Researcher: The target is the FliG C-terminal domain-containing protein from Taibaiella, possibly just one domain of it. The binder is a nanobody, numbered sequentially.

Target: MAPNPTDVLRDTLAQSFGLAISDLVSEEKIIEALTLRVEELIAGNPDQLFSMLYRLDISEARIKAAMALDHEVTKKIAVLIYERQLEKIISRNQFRSTRPDDDLAW

Starting design: EVQLQESGGGLVQAGGSLRLSCAASGSTIKNKGIGWYRQAPGKQREVVAVITSSGFPVYVDSVKGRFTISRDNAKNTVYLQMNSLKPEDTAVYYCNVLIYRDNEEGEWGKGTLVTVSS

The two are predicted to dock like this:
């Protein structure tokens, strides 16, 4: 059976964001793990966080909007990361018009 | 735990519309992402659309602009509104939780058959 979006998402989150696979068992746990990761990056390596957000095409406007509300900022950033990863995996074009048709066979 | 039941399929002419329902029981789905999937005869099951617990929808390119996924947490139900249906949309449609534990695959229901005649 072709890889489903859940398997691709788990692999991506583990490899690209350093999340433990044991945390990738529900949407709630994924958001919690991403929130902790964002907190770690803000505290220790904020340039890496902003680089990751830019690679995800999370716009500066969306980041600023999340920060301007001043409550649960790290959770809101974590949700943006989760939503953008789903978008990239399911759409398979990452804002580009060309993609192999074979990549749509799931 | 959560039990999902698909309904709303049927026979429709090309260009027509159907609305599928994914009714949950046993526990709430308000904190869960839900996906709609489909399986055409002789093909593998594929994702069609997903909606996160907060209501963020994502679609495969082949259904964008034609299908709309939505949720009603008060009714513990997720919907797939399918417009401008094409014969290639013919499949058994399933819903399932989007994220499940590695050693527990989501339980797949019987699905609901959608047949689009040309």
């Amino acid at each position: 059976m072709a890889p489903n979006p859940t398997d691709v998402l788990r692999d991506t989150l583990a490899q690209s964001f350093g999340l433990a696979i044991s945390d990738l068992v529900s949407e709630e746990k994924i958001i919690e793990a991403l929130t902790l990761r964002v907190e770690e990056l803000i505290a220790g390596n904020p340039d890496q966080l902003f680089s990751m957000l830019y690679r995800l095409d999370i716009s500066e406007a969306r980041i600023k909007a999340a920060m301007a509300l001043d409550h649960e900022v790290t959770k809101k950033i974590a949700v943006l990361i989760y939503e953008r990863q789903l978008e990239k995996i399911i759409s398979r074009n990452q804002f580009r018009s060309t993609r192999p048709d074979d990549d749509l066979a799931w | 735990e959560v039990q999902l039941q698909e309904s709303g399929g049927g026979l429709v002419q090309a260009g027509g519309s159907l609305r599928l329902s994914c009714a949950a029981s046993g526990s709430t789905i308000k904190n869960k992402g839900i996906g709609w999937y489909r399986q055409a005869p002789g093909k593998q099951r594929e994702v069609v659309a997903v909606i996160t617990s907060s209501g963020f929808p994502v679609y495969v390119d082949s259904v964008k602009g034609r299908f709309t996924i939505s949720r009603d947490n008060a009714k513990n139900t997720v919907y797939l509104q399918m417009n401008s249906l094409k014969p290639e949309d013919t499949a058994v449609y399933y819903c399932n939780v989007l994220i499940y534990r590695d050693n527990e695959e989501g339980e797949w229901g019987k699905g609901t058959l959608v047949t689009v005649s040309s």

Where is the site?

Modeller: It spans the target's N-terminus to R10, the stretch from I21 to I30, and a helical face from Y82 to I90 with the loop beyond. All structures and binding effects here are computed, not measured.

Researcher: The first candidate is I99V+Y100R, in the binder's CDR3.

Modeller: Predicted affinity is about unchanged, so the starting design stays. Valine keeps isoleucine's contacts with target V25, S26 and I30. Arginine loses the hydrogen bond to target N4 but retains the backbone bond to R10, which needs no particular side chain.

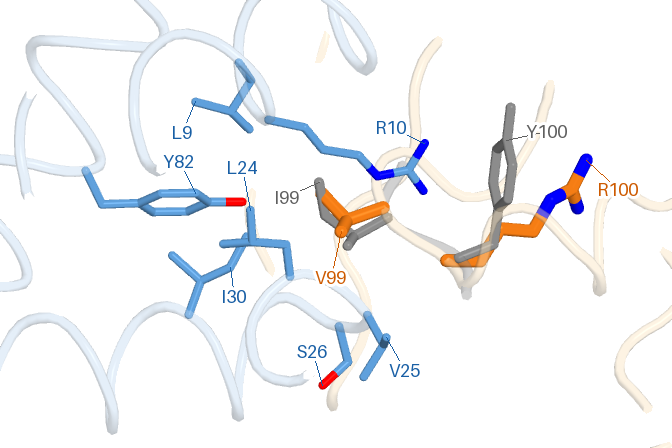
I99V+Y100R near target R10, V25 and I30, with old side chains gray, new ones orange and target residues blue. In every panel, a dashed line is a polar contact in that particular model; the text goes by what most predictions agree on, which may be fewer bonds.

Researcher: What about S53R, in CDR2?

Modeller: It is expected to hurt. Serine hydrogen-bonds to target E27 through both backbone and side chain. Arginine keeps the backbone bond but merely lies against E27 and E28, so opposite charge apparently cannot replace a short, well-placed hydroxyl.

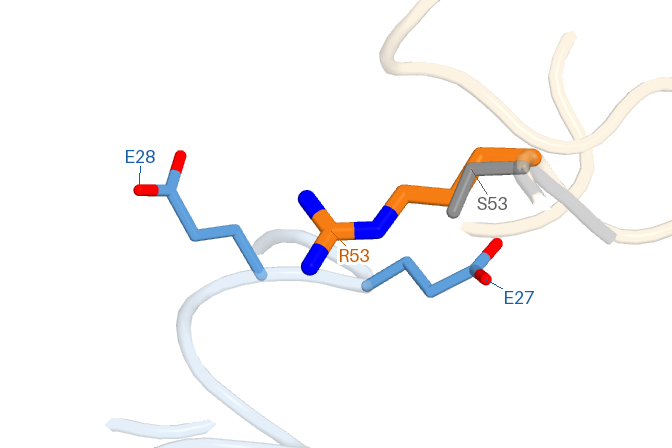
S53R beside target E27 and E28.

Researcher: And S53E?

Modeller: That comes out behind in the prediction, with no reliable binding arrangement. Target E27 and E28 plausibly repel another carboxylate.

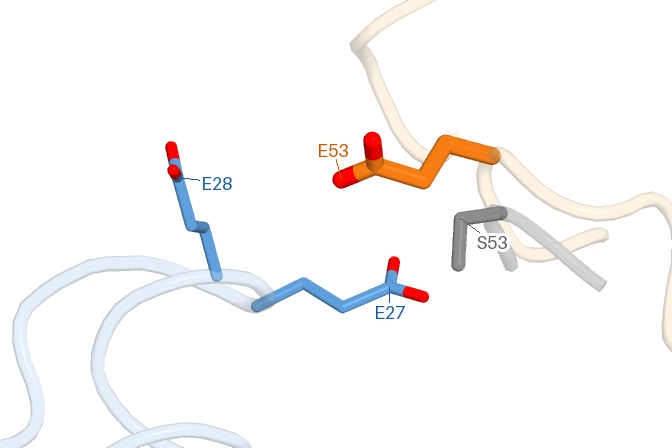
S53E with target E27 and E28.

Researcher: How does F56R+I99H fare?

Modeller: Predicted affinity decreases, and the complex cannot be modelled confidently. F56 in CDR2 rests against target E83, and I99 against V25, S26 and I30. Both turn more polar, and either could be responsible.

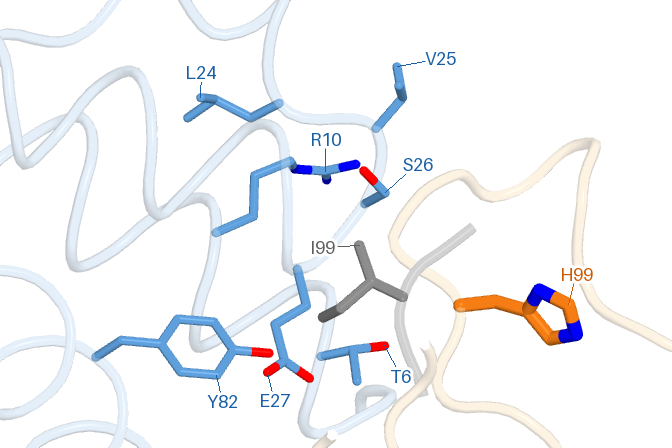
I99H near target V25, S26 and E27.

Researcher: Next is R101P+D102P, in CDR3.

Modeller: The pair is expected to help and becomes the best design so far. The charged originals only graze the target, whereas P101 settles against target V25 and P102 against R10 and I21. Binder I99 also gains contact with E27. Prolines may stiffen the loop in a fitting shape, though their individual shares are unknown.

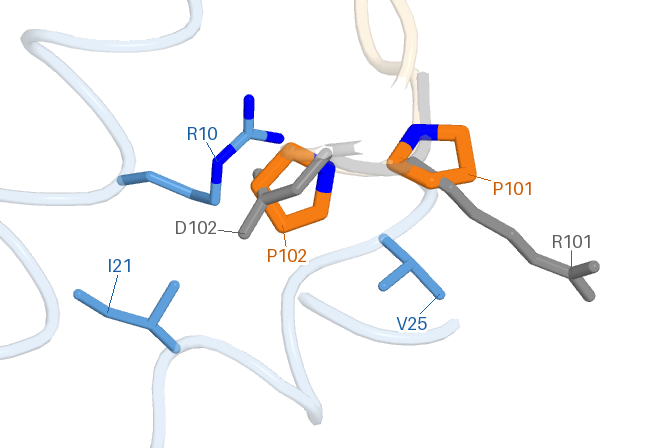
R101P+D102P with target R10, I21 and V25.

Researcher: With those prolines in place, what does F56Y do?

Modeller: It is predicted to be harmless, without enough gain to be kept. The ring stays on target E83, while contact with E87 becomes a hydrogen bond, perhaps worth little against competing water.

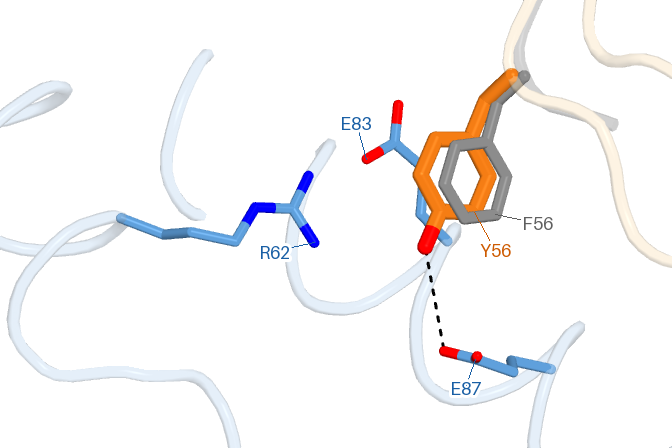
F56Y near target E83 and E87.

Researcher: And V50N+S53R, both in CDR2?

Modeller: This candidate comes out behind in the prediction. Like valine, asparagine only brushes target I90, and now L86 too. Arginine again gives up serine's side-chain bond to E27, and binder I99 loses its E27 contact. S53R is unfavorable alone, so asparagine's effect is unclear.

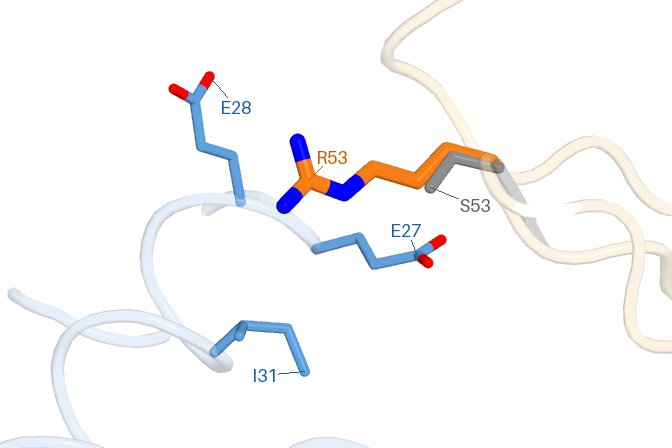
S53R with target E27, E28 and I31.

Researcher: What happens with L98F, in CDR3?

Modeller: Predicted affinity increases, making this the best design so far. Leucine contacts target L86; phenylalanine also reaches P5 and I90, while keeping the backbone bond to T6. The larger ring seems to fill a hydrophobic space between two target helices.

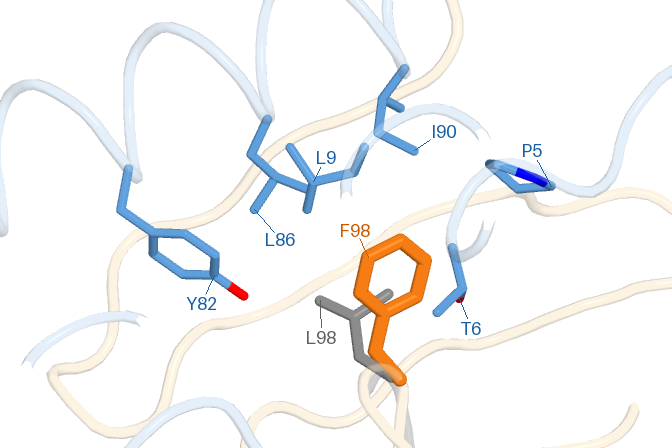
L98F among target P5, L86 and I90.

Researcher: Does F56Y behave differently alongside F98?

Modeller: The prediction is level again, and the swap is not retained. Tyrosine keeps the contact with target E83, but this time neither touches nor bonds to E87.

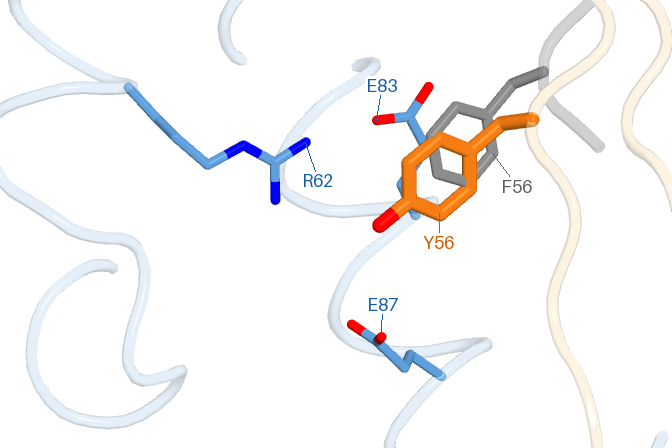
F56Y beside target E83 and E87.

Researcher: How about F56R+F98Y?

Modeller: It is expected to hurt greatly. Arginine forms a salt bridge with target E83 but sits near the like-charged target R62. Tyrosine hydrogen-bonds to target E27 and Y82 yet loses P5 and I90, and binder G33 loses its backbone bond to E27. The new polar contacts apparently fail to repay these costs, though neither swap is isolated.

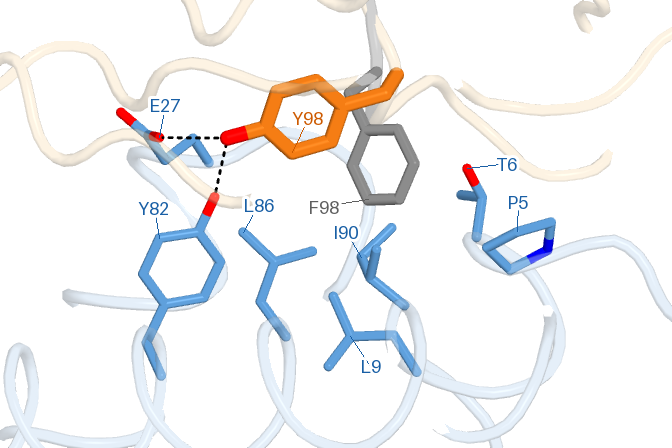
F98Y with target P5, E27, Y82 and I90.

Researcher: And T52E+S53N, in CDR2?

Modeller: Predicted affinity decreases sharply, and no dependable complex emerges. T52 lies at the edge of target E27, Y82 and L86, where glutamate could meet repulsion. Asparagine also replaces the serine hydroxyl that bonds to E27.

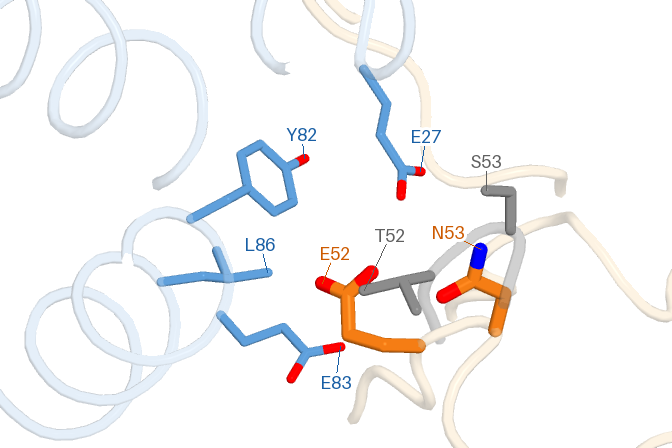
T52E+S53N near target E27, Y82 and L86.

Researcher: What of F56Y+G106P?

Modeller: It comes out ahead in the prediction, and both swaps enter the best design so far. Tyrosine keeps target E83 and loses E87, while position 106 in CDR3 has no stable target contact before or after. Since F56Y alone is neutral, proline is the likelier cause, perhaps by restraining the loop. The contacts do not explain the gain.

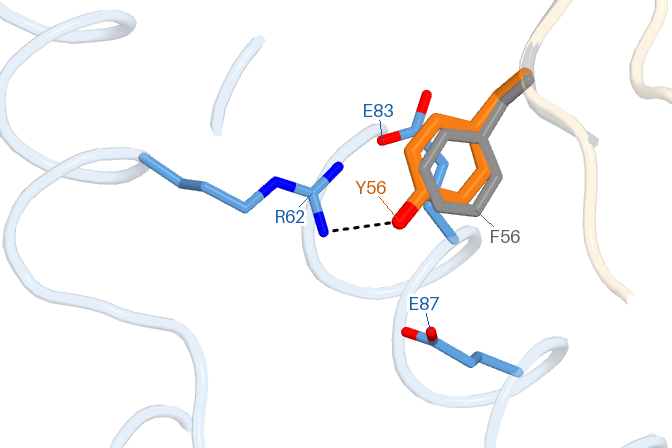
F56Y with target E83 and E87.

Researcher: Now F98T+P101W.

Modeller: That is predicted to be very harmful. Threonine keeps the backbone bond to target T6 but loses the ring's packing against P5, T6, L86 and I90. Tryptophan touches V25, as proline does. The emptied hydrophobic space is the likely problem, although losing proline may contribute.

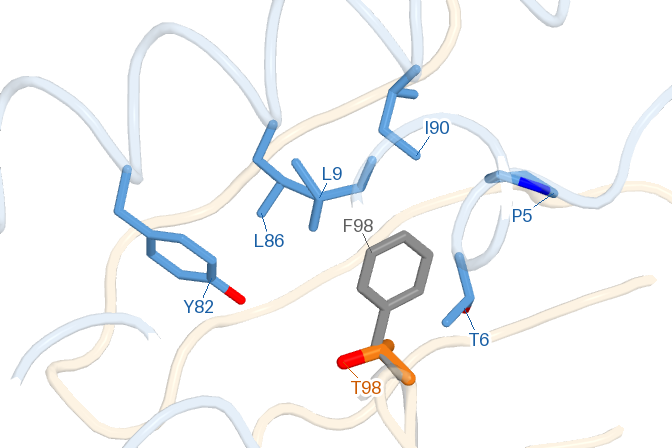
F98T among target P5, T6, L86 and I90.

Researcher: What about Y56F+P101I?

Modeller: Predicted affinity decreases. Phenylalanine regains target E87 and isoleucine still touches V25, but binder G33 and I99 lose their E27 contacts. The two rings at 56 look interchangeable when compared alone, so I suspect the lost proline.

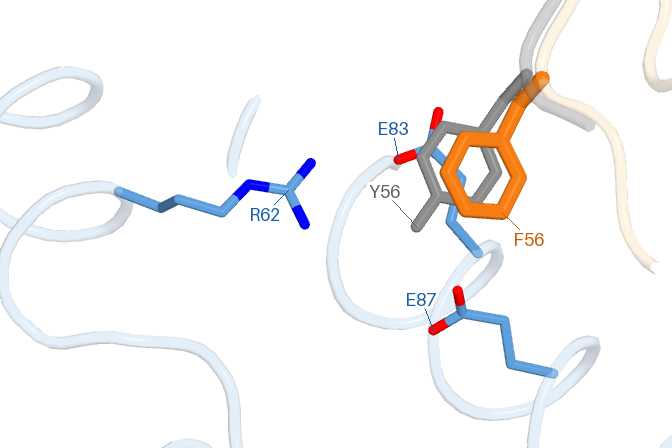
Y56F near target E83 and E87.

Researcher: And G33K, in CDR1?

Modeller: It is expected to hurt badly, leaving no trustworthy binding arrangement. Glycine bonds to target E27 through its backbone, and that close approach probably leaves no room for lysine, despite its complementary charge.

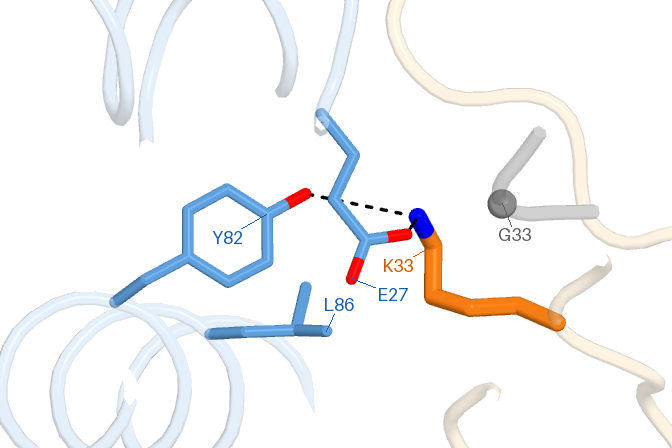
G33K with target E27, Y82 and L86.

Researcher: How does Y56F+I99V compare?

Modeller: It is predicted to be harmless but no advance, so neither swap is kept. Phenylalanine again adds target E87. Valine loses E27 but holds S26 and I30, suggesting that a smaller branched side chain suffices.

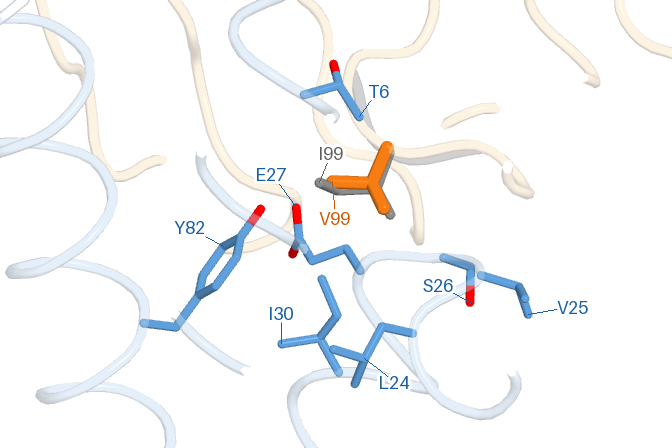
I99V beside target S26, E27 and I30.

Researcher: Next, V58K+P102E.

Modeller: This comes out far behind in the prediction. Lysine in CDR2 forms a salt bridge with target E87 but gives up valine's contact with I90. Binder V50 also loses L86 and I90, and G33 its E27 bond. Glutamate still touches target R10, without a salt bridge. Both poorer hydrophobic packing and a looser loop could matter.

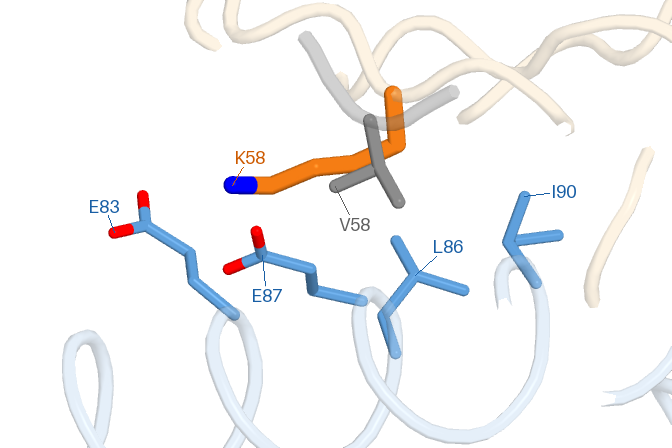
V58K with target L86, E87 and I90.

Researcher: And V50I+V58I?

Modeller: The pair is predicted to be harmful. I58 keeps valine's contacts with target L86, E87 and I90, but I50 loses L86 and binder F98 loses I90. The extra bulk may crowd an already snug patch.

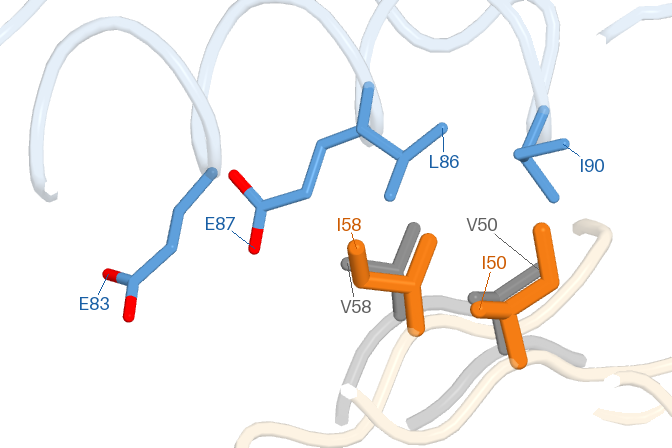
V50I+V58I near target L86, E87 and I90.

Researcher: What does Y56F+I99G do?

Modeller: Predicted affinity decreases greatly. Phenylalanine adds target E87 as before, but glycine only skims the surface, losing isoleucine's packing on S26, E27 and I30. Binder V50 loses L86 as well. Because Y56F is tolerated alongside valine at 99, the missing side chain and added flexibility are the probable causes.

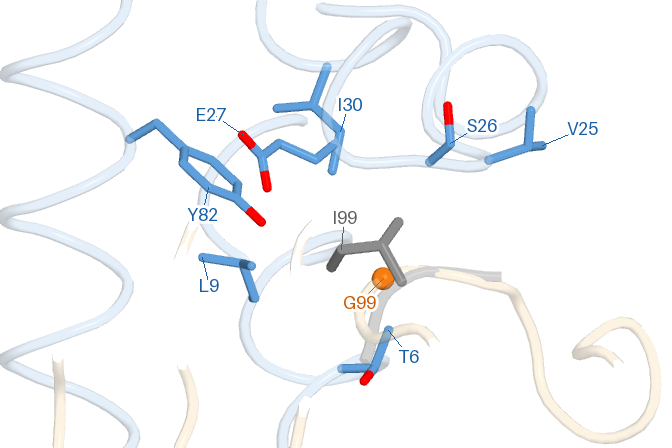
I99G with target S26, E27 and I30.

Researcher: Which design is best overall?

Modeller: The one carrying F56Y+L98F+R101P+D102P+G106P. It comes out far ahead of the start in the prediction, though its modelled interface is only moderately confident.

Final design: EVQLQESGGGLVQAGGSLRLSCAASGSTIKNKGIGWYRQAPGKQREVVAVITSSGYPVYVDSVKGRFTISRDNAKNTVYLQMNSLKPEDTAVYYCNVFIYPPNEEPEWGKGTLVTVSS

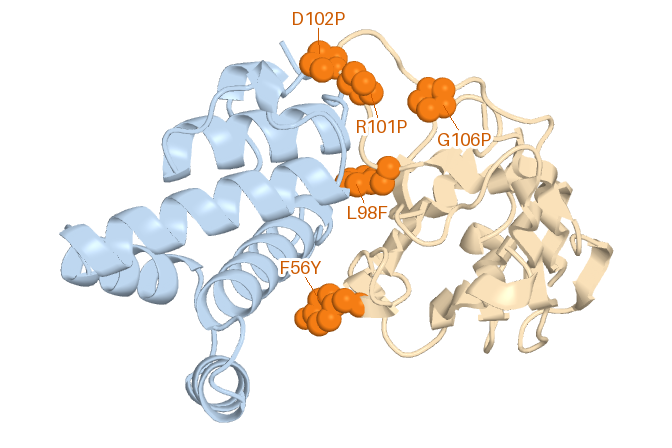
The final complex, with the target pale blue, the binder pale orange and changed side chains as orange spheres.

Researcher: So what does this target want from a binder?

Modeller: The predictions favor close hydrophobic packing on target P5, L86 and I90, from phenylalanine at binder position 98 and valines at 50 and 58. At target E27, they favor glycine at binder 33 and serine at 53, both hydrogen-bonded to it. Binder 99 suits isoleucine or valine against target I30, and 56 takes phenylalanine or tyrosine against E83. Prolines at 101, 102 and 106 are favored, possibly for shaping CDR3, while backbone bonds from 98 and 100 hold target T6 and R10.

The predictions argue against long or charged side chains at 33 and 53, stripping away the side chain at 99, making 98 smaller or more polar, and enlarging 50 and 58 together. The site has several acidic residues, but candidates that gain a salt bridge while losing hydrophobic packing are predicted to fare much worse.